# Editing a nanobody against a HicA-like toxin

Target, a HicA-like toxin of a Pseudonocardia HicAB toxin-antitoxin system: MSKPRDIVKRISREAKRQNLDFALHREGANHTIYTLDGLKIPIPRHRDVNEMTTEGIYRECEQKLGKGWWRR

Starting binder, a nanobody: QVQLVESGGSLVQPGGSLRLSCAASGRTSSIFQMGWFRQAPGKEREFVAAIFWSDGKTNYADSAKGRFTLSRDNTKNTVYLQMNSLKPDDTAVYYCAALRTIYYDGVAYHYFYWGQGTQVTVSS

The predicted pose of the binder on its target:
Amino acid sequence: MSKPRDIVKRISREAKRQNLDFALHREGANHTIYTLDGLKIPIPRHRDVNEMTTEGIYRECEQKLGKGWWRR
Amino acid sequence: QVQLVESGGSLVQPGGSLRLSCAASGRTSSIFQMGWFRQAPGKEREFVAAIFWSDGKTNYADSAKGRFTLSRDNTKNTVYLQMNSLKPDDTAVYYCAALRTIYYDGVAYHYFYWGQGTQVTVSS
Repeated sequence: MSKPRDIVKRISREAKRQNLDFALHREGANHTIYTLDGLKIPIPRHRDVNEMTTEGIYRECEQKLGKGWWRR
Repeated sequence: QVQLVESGGSLVQPGGSLRLSCAASGRTSSIFQMGWFRQAPGKEREFVAAIFWSDGKTNYADSAKGRFTLSRDNTKNTVYLQMNSLKPDDTAVYYCAALRTIYYDGVAYHYFYWGQGTQVTVSS
């Protein structure tokens, strides 16, 4: 399980390392939406995120952060 | 909606092997991942293995590496967990899981689904 804030922190750290913009876009009822170099990334708000969903979110970021970026 | 039906749970002796199956039905064209979790009595549900549907890339928990193999049959929307060298510590209810991805206005939202579980018992 991962906390939503830790998922956000992991993406933010890698985006900063690569000089890519990562910012809050919008708060929704069940998700907070961030932009990662123009890509919108919904992050669940209300509870810890299971391993499959966490890896799914990281996989969505590959188009900006590179293949397998979270496994380094 | 996706429905997940597990099968193959049984009683086996230590060192034995068992193959679990999970069939997905419903809105299966949007499946992004399928996988397995397990829950032993008095413990939290823990990740076992998952496979990405588009390219077949797998991820295994450390407790499963080298002993368990996850495979898929895309023609039937089915995953299989081959469990070898089973130990008493592998005793748990095994849950199939699926992650769907739905695009709204170019944004990918992930929705998670559980199966009902199948009991695996490893005991002499």

The site on the target comprised a helical face running from Glu51 to Glu60, loop residue Asn50, helical Arg71, and a strand patch including His31, Ile33, Lys40 and Pro42. Binder residues clustered around target Met52, while CDR2 met target Glu55 and Arg59, and CDR3 reached the strands.

All structures and binding effects here came from prediction, with none measured in a laboratory. Numbering is sequential along each chain rather than by an antibody scheme. Every edit was to the binder, and each design was built on and compared with the reference, the best design up to that point.

## Design 1: Phe32→Glu

Phe32, in CDR1, lay against target Gly56 and Arg59. With glutamate there, the binder's predicted hold tightened greatly, and this design became the reference.

Glu32 only grazed target Gly56, but hydrogen bonds appeared elsewhere: binder Gln33 to the target Met52 backbone, binder His110 to the target Gly56 backbone, and binder Tyr103 to target Glu60. Removing the ring may have let these neighbours settle, and a negative charge may suit the surroundings of target Arg59, although no salt bridge formed.

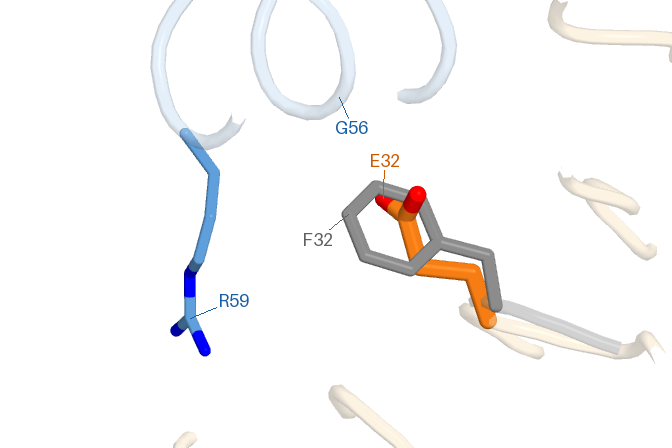
Phe32→Glu beside target Gly56 and Arg59, with the old side chain gray, the new one orange and target residues blue. In every panel, a dashed line is a polar contact in that particular model; the text counts only contacts that most of the models share.

## Design 2: Glu32→Ile + Lys57→Arg

Glu32 skimmed target Gly56, and Lys57 in CDR2 rested against the like-charged target Arg71. The edits left a weaker predicted binder.

Ile32 found no lasting contact, and Arg57 sat near both target Arg59 and Arg71. Added repulsion or loss of the acid at 32 could have been responsible.

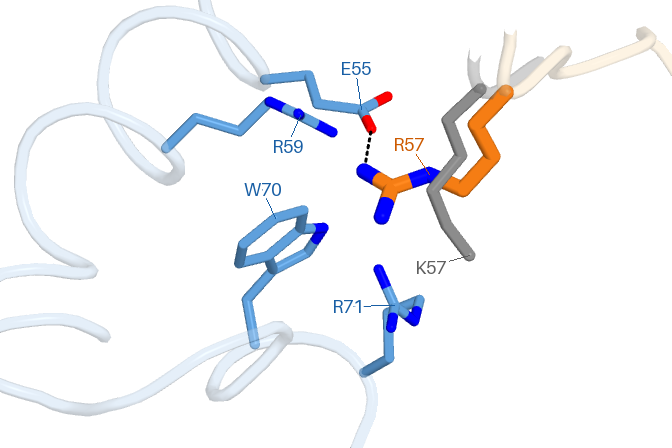
Lys57→Arg with target Glu55, Arg59, Trp70 and Arg71.

## Design 3: Asn59→His + Phe112→Tyr

Asn59 in CDR2 brushed target Glu55, while Phe112 in CDR3 packed against target Asn50 and Met52. The computed verdict was that the pair destabilized binding.

His59 leaned on target Glu55, but Tyr112 lost target Met52 and only grazed Asn50 and Thr53. The extra hydroxyl may have displaced the ring, though neither edit was tested alone.

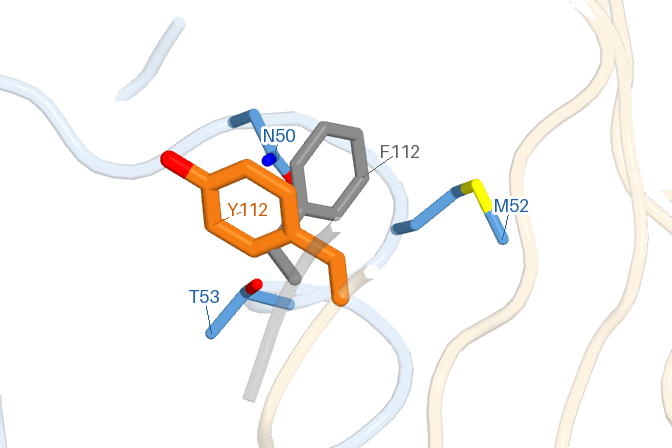
Phe112→Tyr with target Asn50, Met52 and Thr53.

## Design 4: Asp55→Glu + Leu99→Ile

Asp55 in CDR2 formed a salt bridge with target Arg59, and Leu99 in CDR3 packed on target Met52 and Thr53. The pair came out as a large predicted loss.

Both replacements kept those contacts, yet binder Tyr103 and His110 lost their hydrogen bonds to the target. A longer acid or a differently branched side chain may have nudged CDR3 out of position. Conserving chemistry does not guarantee conserving fit.

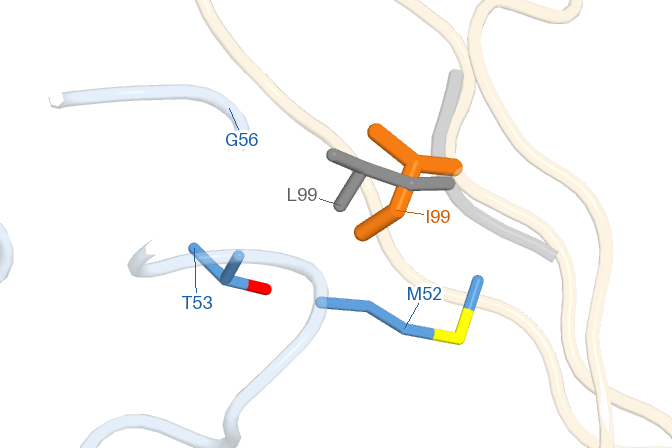
Leu99→Ile with target Met52, Thr53 and Gly56.

## Design 5: Phe52→Lys + Tyr103→His

Phe52 in CDR2 lay across target Glu55 and Arg59, and Tyr103 in CDR3 hydrogen-bonded to target Glu60. This variant behaved as a severely compromised binder in the prediction.

No reliable binding arrangement emerged. Lysine would remove a flat packing surface and bring positive charge near target Arg59, but the histidine may also have contributed.

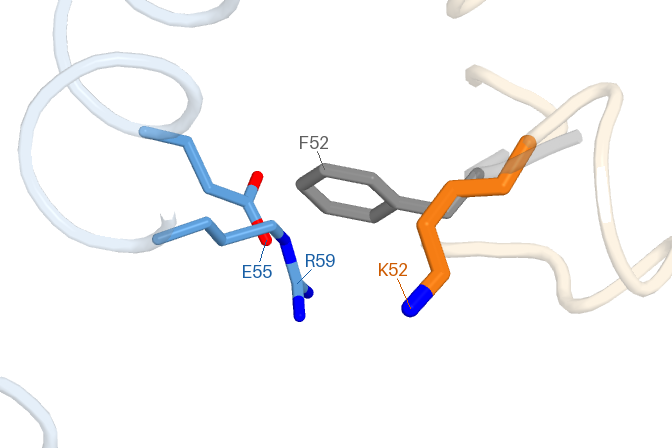
Phe52→Lys with target Glu55 and Arg59.

## Design 6: Tyr103→Asp

Tyr103, the hydrogen-bond partner of target Glu60, was now changed alone. With aspartate present, the predicted hold loosened drastically.

The binder could not be placed with confidence. Aspartate is short and normally cannot donate a hydrogen bond, so it may have replaced an attraction to target Glu60 with repulsion.

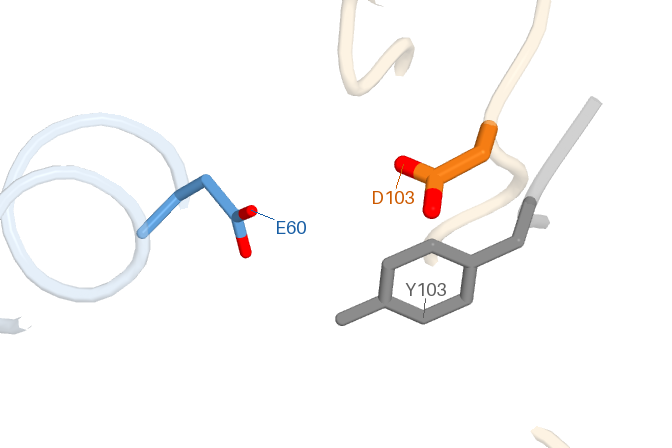
Tyr103→Asp laid onto the reference pose, with target Glu60.

## Design 7: Lys57→Val + His110→Leu

Lys57 touched target Arg71, while His110 in CDR3 packed on target Gly56 and Ile57 and hydrogen-bonded to the Gly56 backbone. The edits produced a stronger predicted binder, which became the reference.

Val57 only skimmed target Arg59 and Arg71, and the like-charge pairing was gone. Leu110 covered target Gly56, Ile57 and Glu60. Reduced repulsion and better nonpolar packing could both have helped. The bond from binder Tyr103 to target Glu60 disappeared, so it was evidently dispensable.

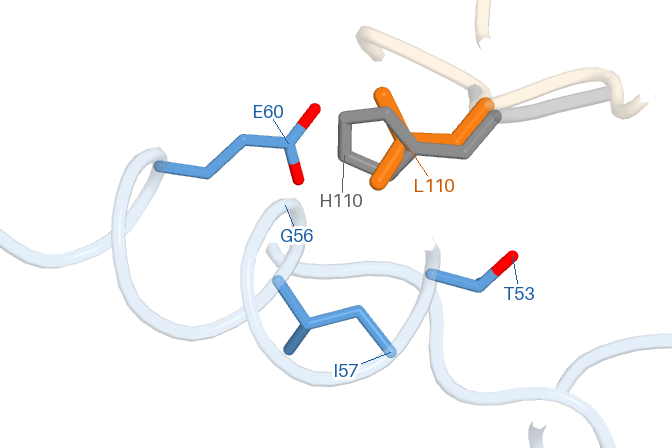
His110→Leu with target Thr53, Gly56, Ile57 and Glu60.

## Design 8: Leu99→Asn

Leu99 packed against target Met52 and Thr53. Asparagine was judged strongly destabilizing for modelled binding.

Asn99 held no stable contact and the binder shifted, losing the hydrogen bond from its Gln33 to the target Met52 backbone. Leucine's nonpolar surface and particular shape probably helped seat the methionine.

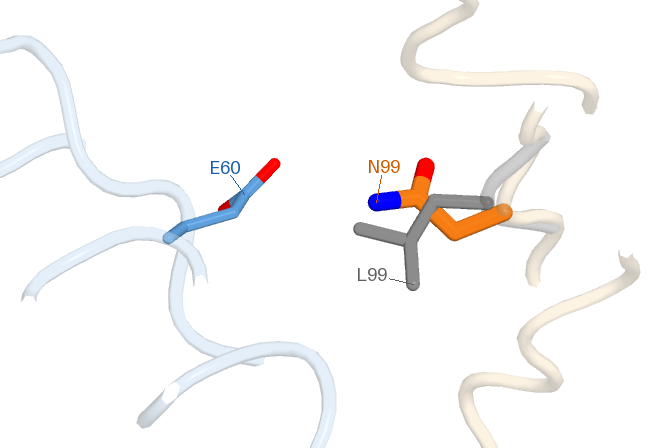
Leu99→Asn with target Glu60, the reference binder laid onto the new pose.

## Design 9: Phe52→Glu

Phe52 still covered target Glu55 and Arg59. Changing it alone registered as a heavy predicted loss.

No dependable pose remained. Glutamate might have paired with target Arg59, but would also face target Glu55. Since designs with either charge here fared badly, the ring's packing was probably what mattered.

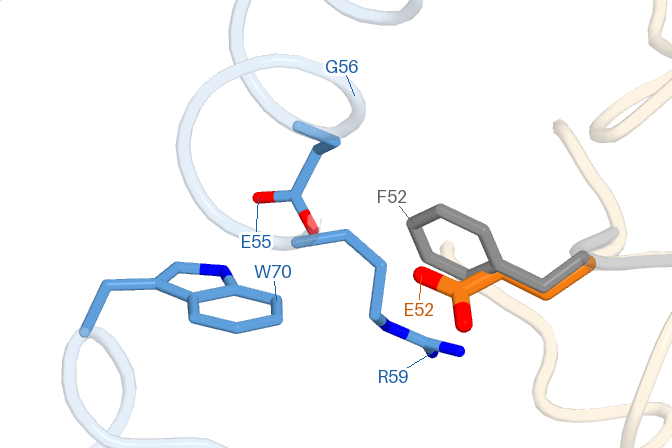
Phe52→Glu laid onto the reference pose, with target Glu55, Gly56, Arg59 and Trp70.

## Design 10: Leu110→His

Leu110 lay against target Gly56, Ile57 and Glu60. The variant with histidine restored behaved as a poorer binder in the model.

His110 regained its hydrogen bond to the target Gly56 backbone but no longer packed on Glu60. This reversion isolated leucine's benefit. Glycine leaves an exposed patch on a helix, and covering it with a nonpolar group was apparently worth more than the bond.

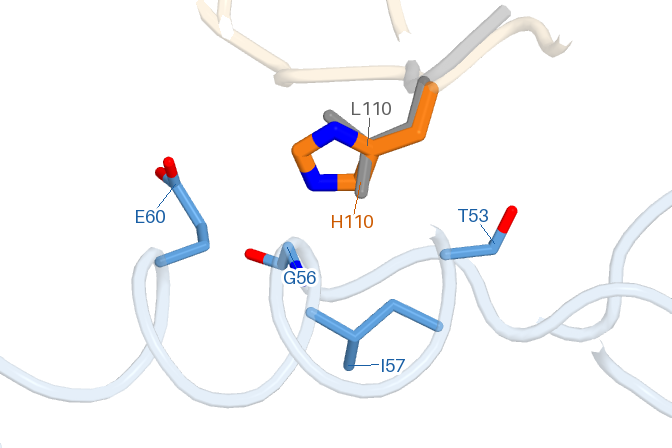
Leu110→His with target Thr53, Gly56, Ile57 and Glu60.

## Design 11: Leu99→Ser + Tyr109→His

Leu99 contacted target Met52 and Thr53, and Tyr109 in CDR3 rested on target His31, Ile33 and Pro42. With both edits present, the predicted hold weakened sharply.

The model found no convincing complex. Smaller, more polar side chains probably thinned the packing on helix and strands at once, though their shares could not be separated.

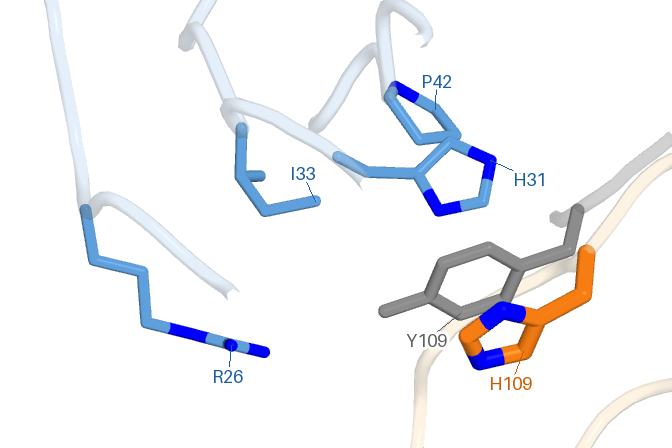
Tyr109→His laid onto the reference pose, with target Arg26, His31, Ile33 and Pro42.

## Design 12: Ala108→Ser

Ala108 in CDR3 made only glancing contact with target Pro42 and Glu60. Serine left an about equally good predicted binder, and the reference stayed.

Ser108 brushed the same residues, suggesting that a small hydroxyl had little to gain or disturb here.

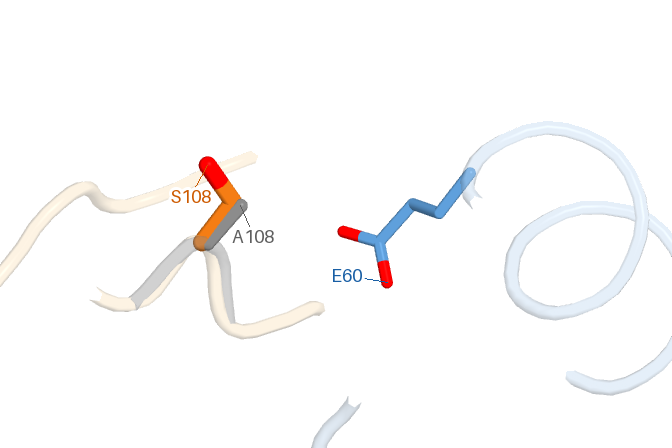
Ala108→Ser with target Glu60.

## Design 13: Ala50→Ile + Asp55→Trp

Ala50 in CDR2 packed against target Met52, and Asp55 paired with target Arg59. The computed verdict was severe destabilization of binding.

The binder had no well-defined placement. Isoleucine may have crowded the methionine, while tryptophan removed the charge needed for the salt bridge. Either could have been enough.

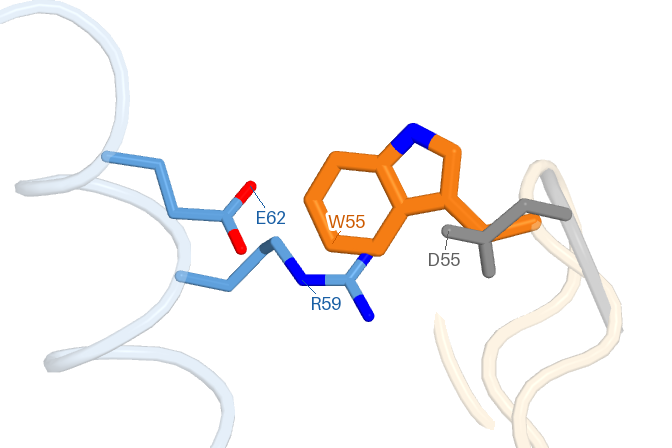
Asp55→Trp laid onto the reference pose, with target Arg59 and Glu62.

## Design 14: Ser54→Tyr + Asp55→Tyr

In CDR2, Ser54 grazed target Arg59 and Asp55 formed the salt bridge to it. The tyrosines came out as a major predicted loss.

Again, no trustworthy pose resulted. Aromatic rings can stack on arginine, but here they probably added too much bulk while sacrificing a charge pair.

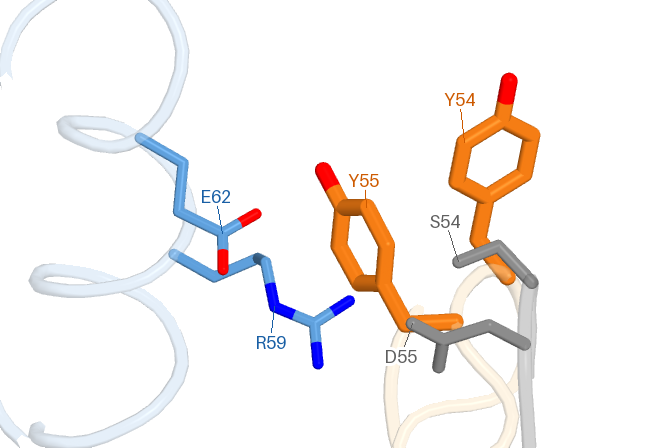
Ser54→Tyr + Asp55→Tyr laid onto the reference pose, with target Arg59 and Glu62.

## Design 15: Glu32→Asp + Tyr109→Val

Glu32 lightly touched target Gly56, and Tyr109 covered target His31, Ile33 and Pro42. This variant was predicted to behave as a weaker binder.

Neither new residue kept a consistent contact, and binder Phe47 lost its packing on target Met52. Binder Tyr103 recovered its bond to target Glu60 without rescuing the design. Valine was probably too short to reach the strands, although the shorter acid may also have mattered.

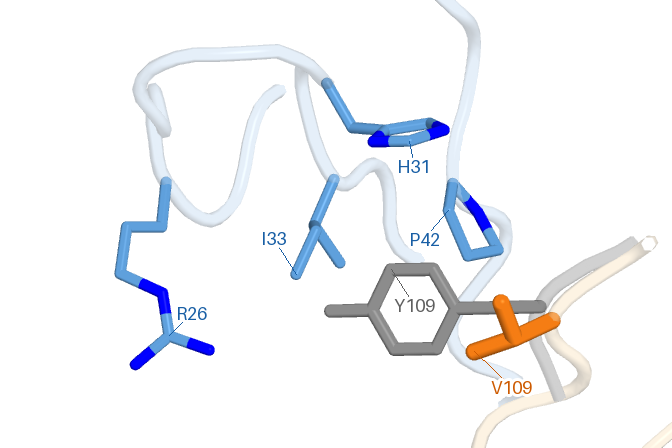
Tyr109→Val with target Arg26, His31, Ile33 and Pro42.

## Design 16: Tyr111→Glu + Phe112→Gln

Tyr111 in CDR3 had no persistent target contact, while Phe112 packed on target Asn50 and Met52. With these edits present, the predicted hold tightened, and the design became the reference.

Gln112 hydrogen-bonded to target Asn50 and Thr53, and binder Leu99 gave up Thr53 while keeping Met52. A flexible amide plausibly suited this polar rim better than either ring tried. Glu111 stayed clear of the target, but an indirect contribution could not be excluded.

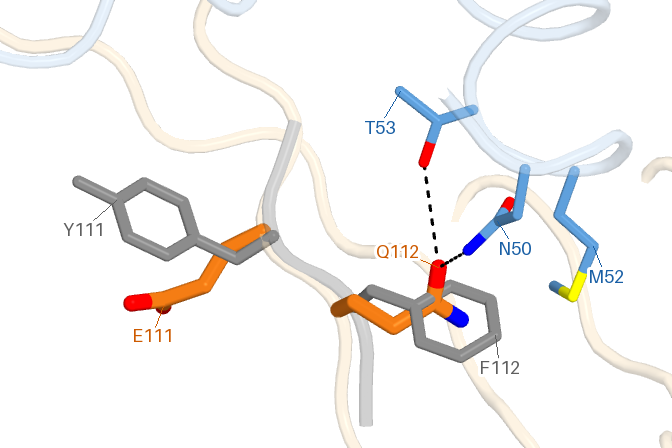
Tyr111→Glu + Phe112→Gln with target Asn50, Met52 and Thr53.

## Design 17: Leu99→His + Ala108→Leu

Leu99 packed on target Met52, and Ala108 skimmed target Pro42 and Glu60. The edits left a much weaker predicted binder.

His99 touched target Met52 and hydrogen-bonded to Thr53, while binder Gln112 lost its own bond to that threonine. Leu108 remained peripheral. Histidine may have competed with the glutamine and fitted the methionine less well, but it was not tested alone.

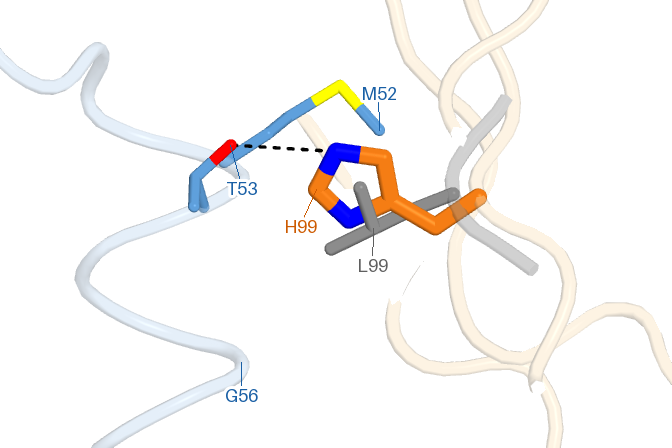
Leu99→His with target Met52, Thr53 and Gly56.

## Design 18: Thr58→Asn

Thr58 in CDR2 just reached target Arg71. Asparagine was judged roughly neutral for predicted binding, and the reference was retained.

Asn58 made the same faint contact, consistent with a position at the edge of the interface.

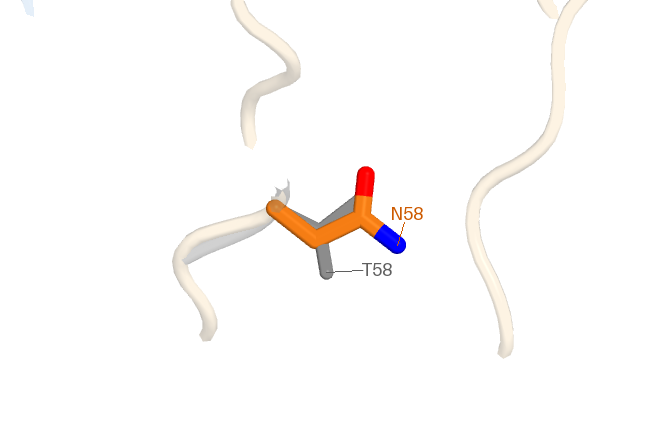
Close-up of Thr58→Asn, with no target residue near enough to be drawn.

## What this target wants from a binder

Design 16 was the best overall, carrying Phe32→Glu + Lys57→Val + His110→Leu + Tyr111→Glu + Phe112→Gln. It had a confidently modelled interface and was predicted to bind far better than the starting nanobody.

Its sequence was: QVQLVESGGSLVQPGGSLRLSCAASGRTSSIEQMGWFRQAPGKEREFVAAIFWSDGVTNYADSAKGRFTLSRDNTKNTVYLQMNSLKPDDTAVYYCAALRTIYYDGVAYLEQYWGQGTQVTVSS

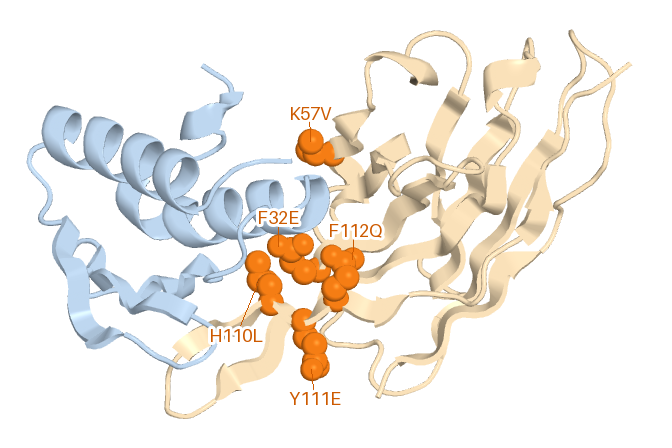
The final complex, with the target pale blue, the binder pale orange and side chains that differ from the start shown as orange spheres.

The predictions favored a close-fitting, largely nonpolar pocket for target Met52, built from binder Phe37, Phe47, Ala50, Ala97 and Leu99, with Gln33 bonding to the methionine's backbone. Every design that replaced Leu99 fared far worse, though only asparagine was tried alone.

Along the helix, they favored an aromatic ring at binder position 52, a short acid at 55 to pair with target Arg59, and leucine at 110 over target Gly56 and Ile57. Binder Val107 and Tyr109 supplied the packing on the strands. At the margins, glutamate was preferred to phenylalanine at binder position 32. Paired edits also supported a neutral residue at 57 and a glutamine at 112 to bond with target Asn50 and Thr53.

The predictions argued against charge at binder position 52 and aspartate at 103. Less directly, they discouraged positive charge at 57, added bulk at 50, 54 and 55, and smaller residues at 109. Extra hydrogen bonds did not reliably improve predicted binding, and appeared most useful where the nonpolar packing stayed intact.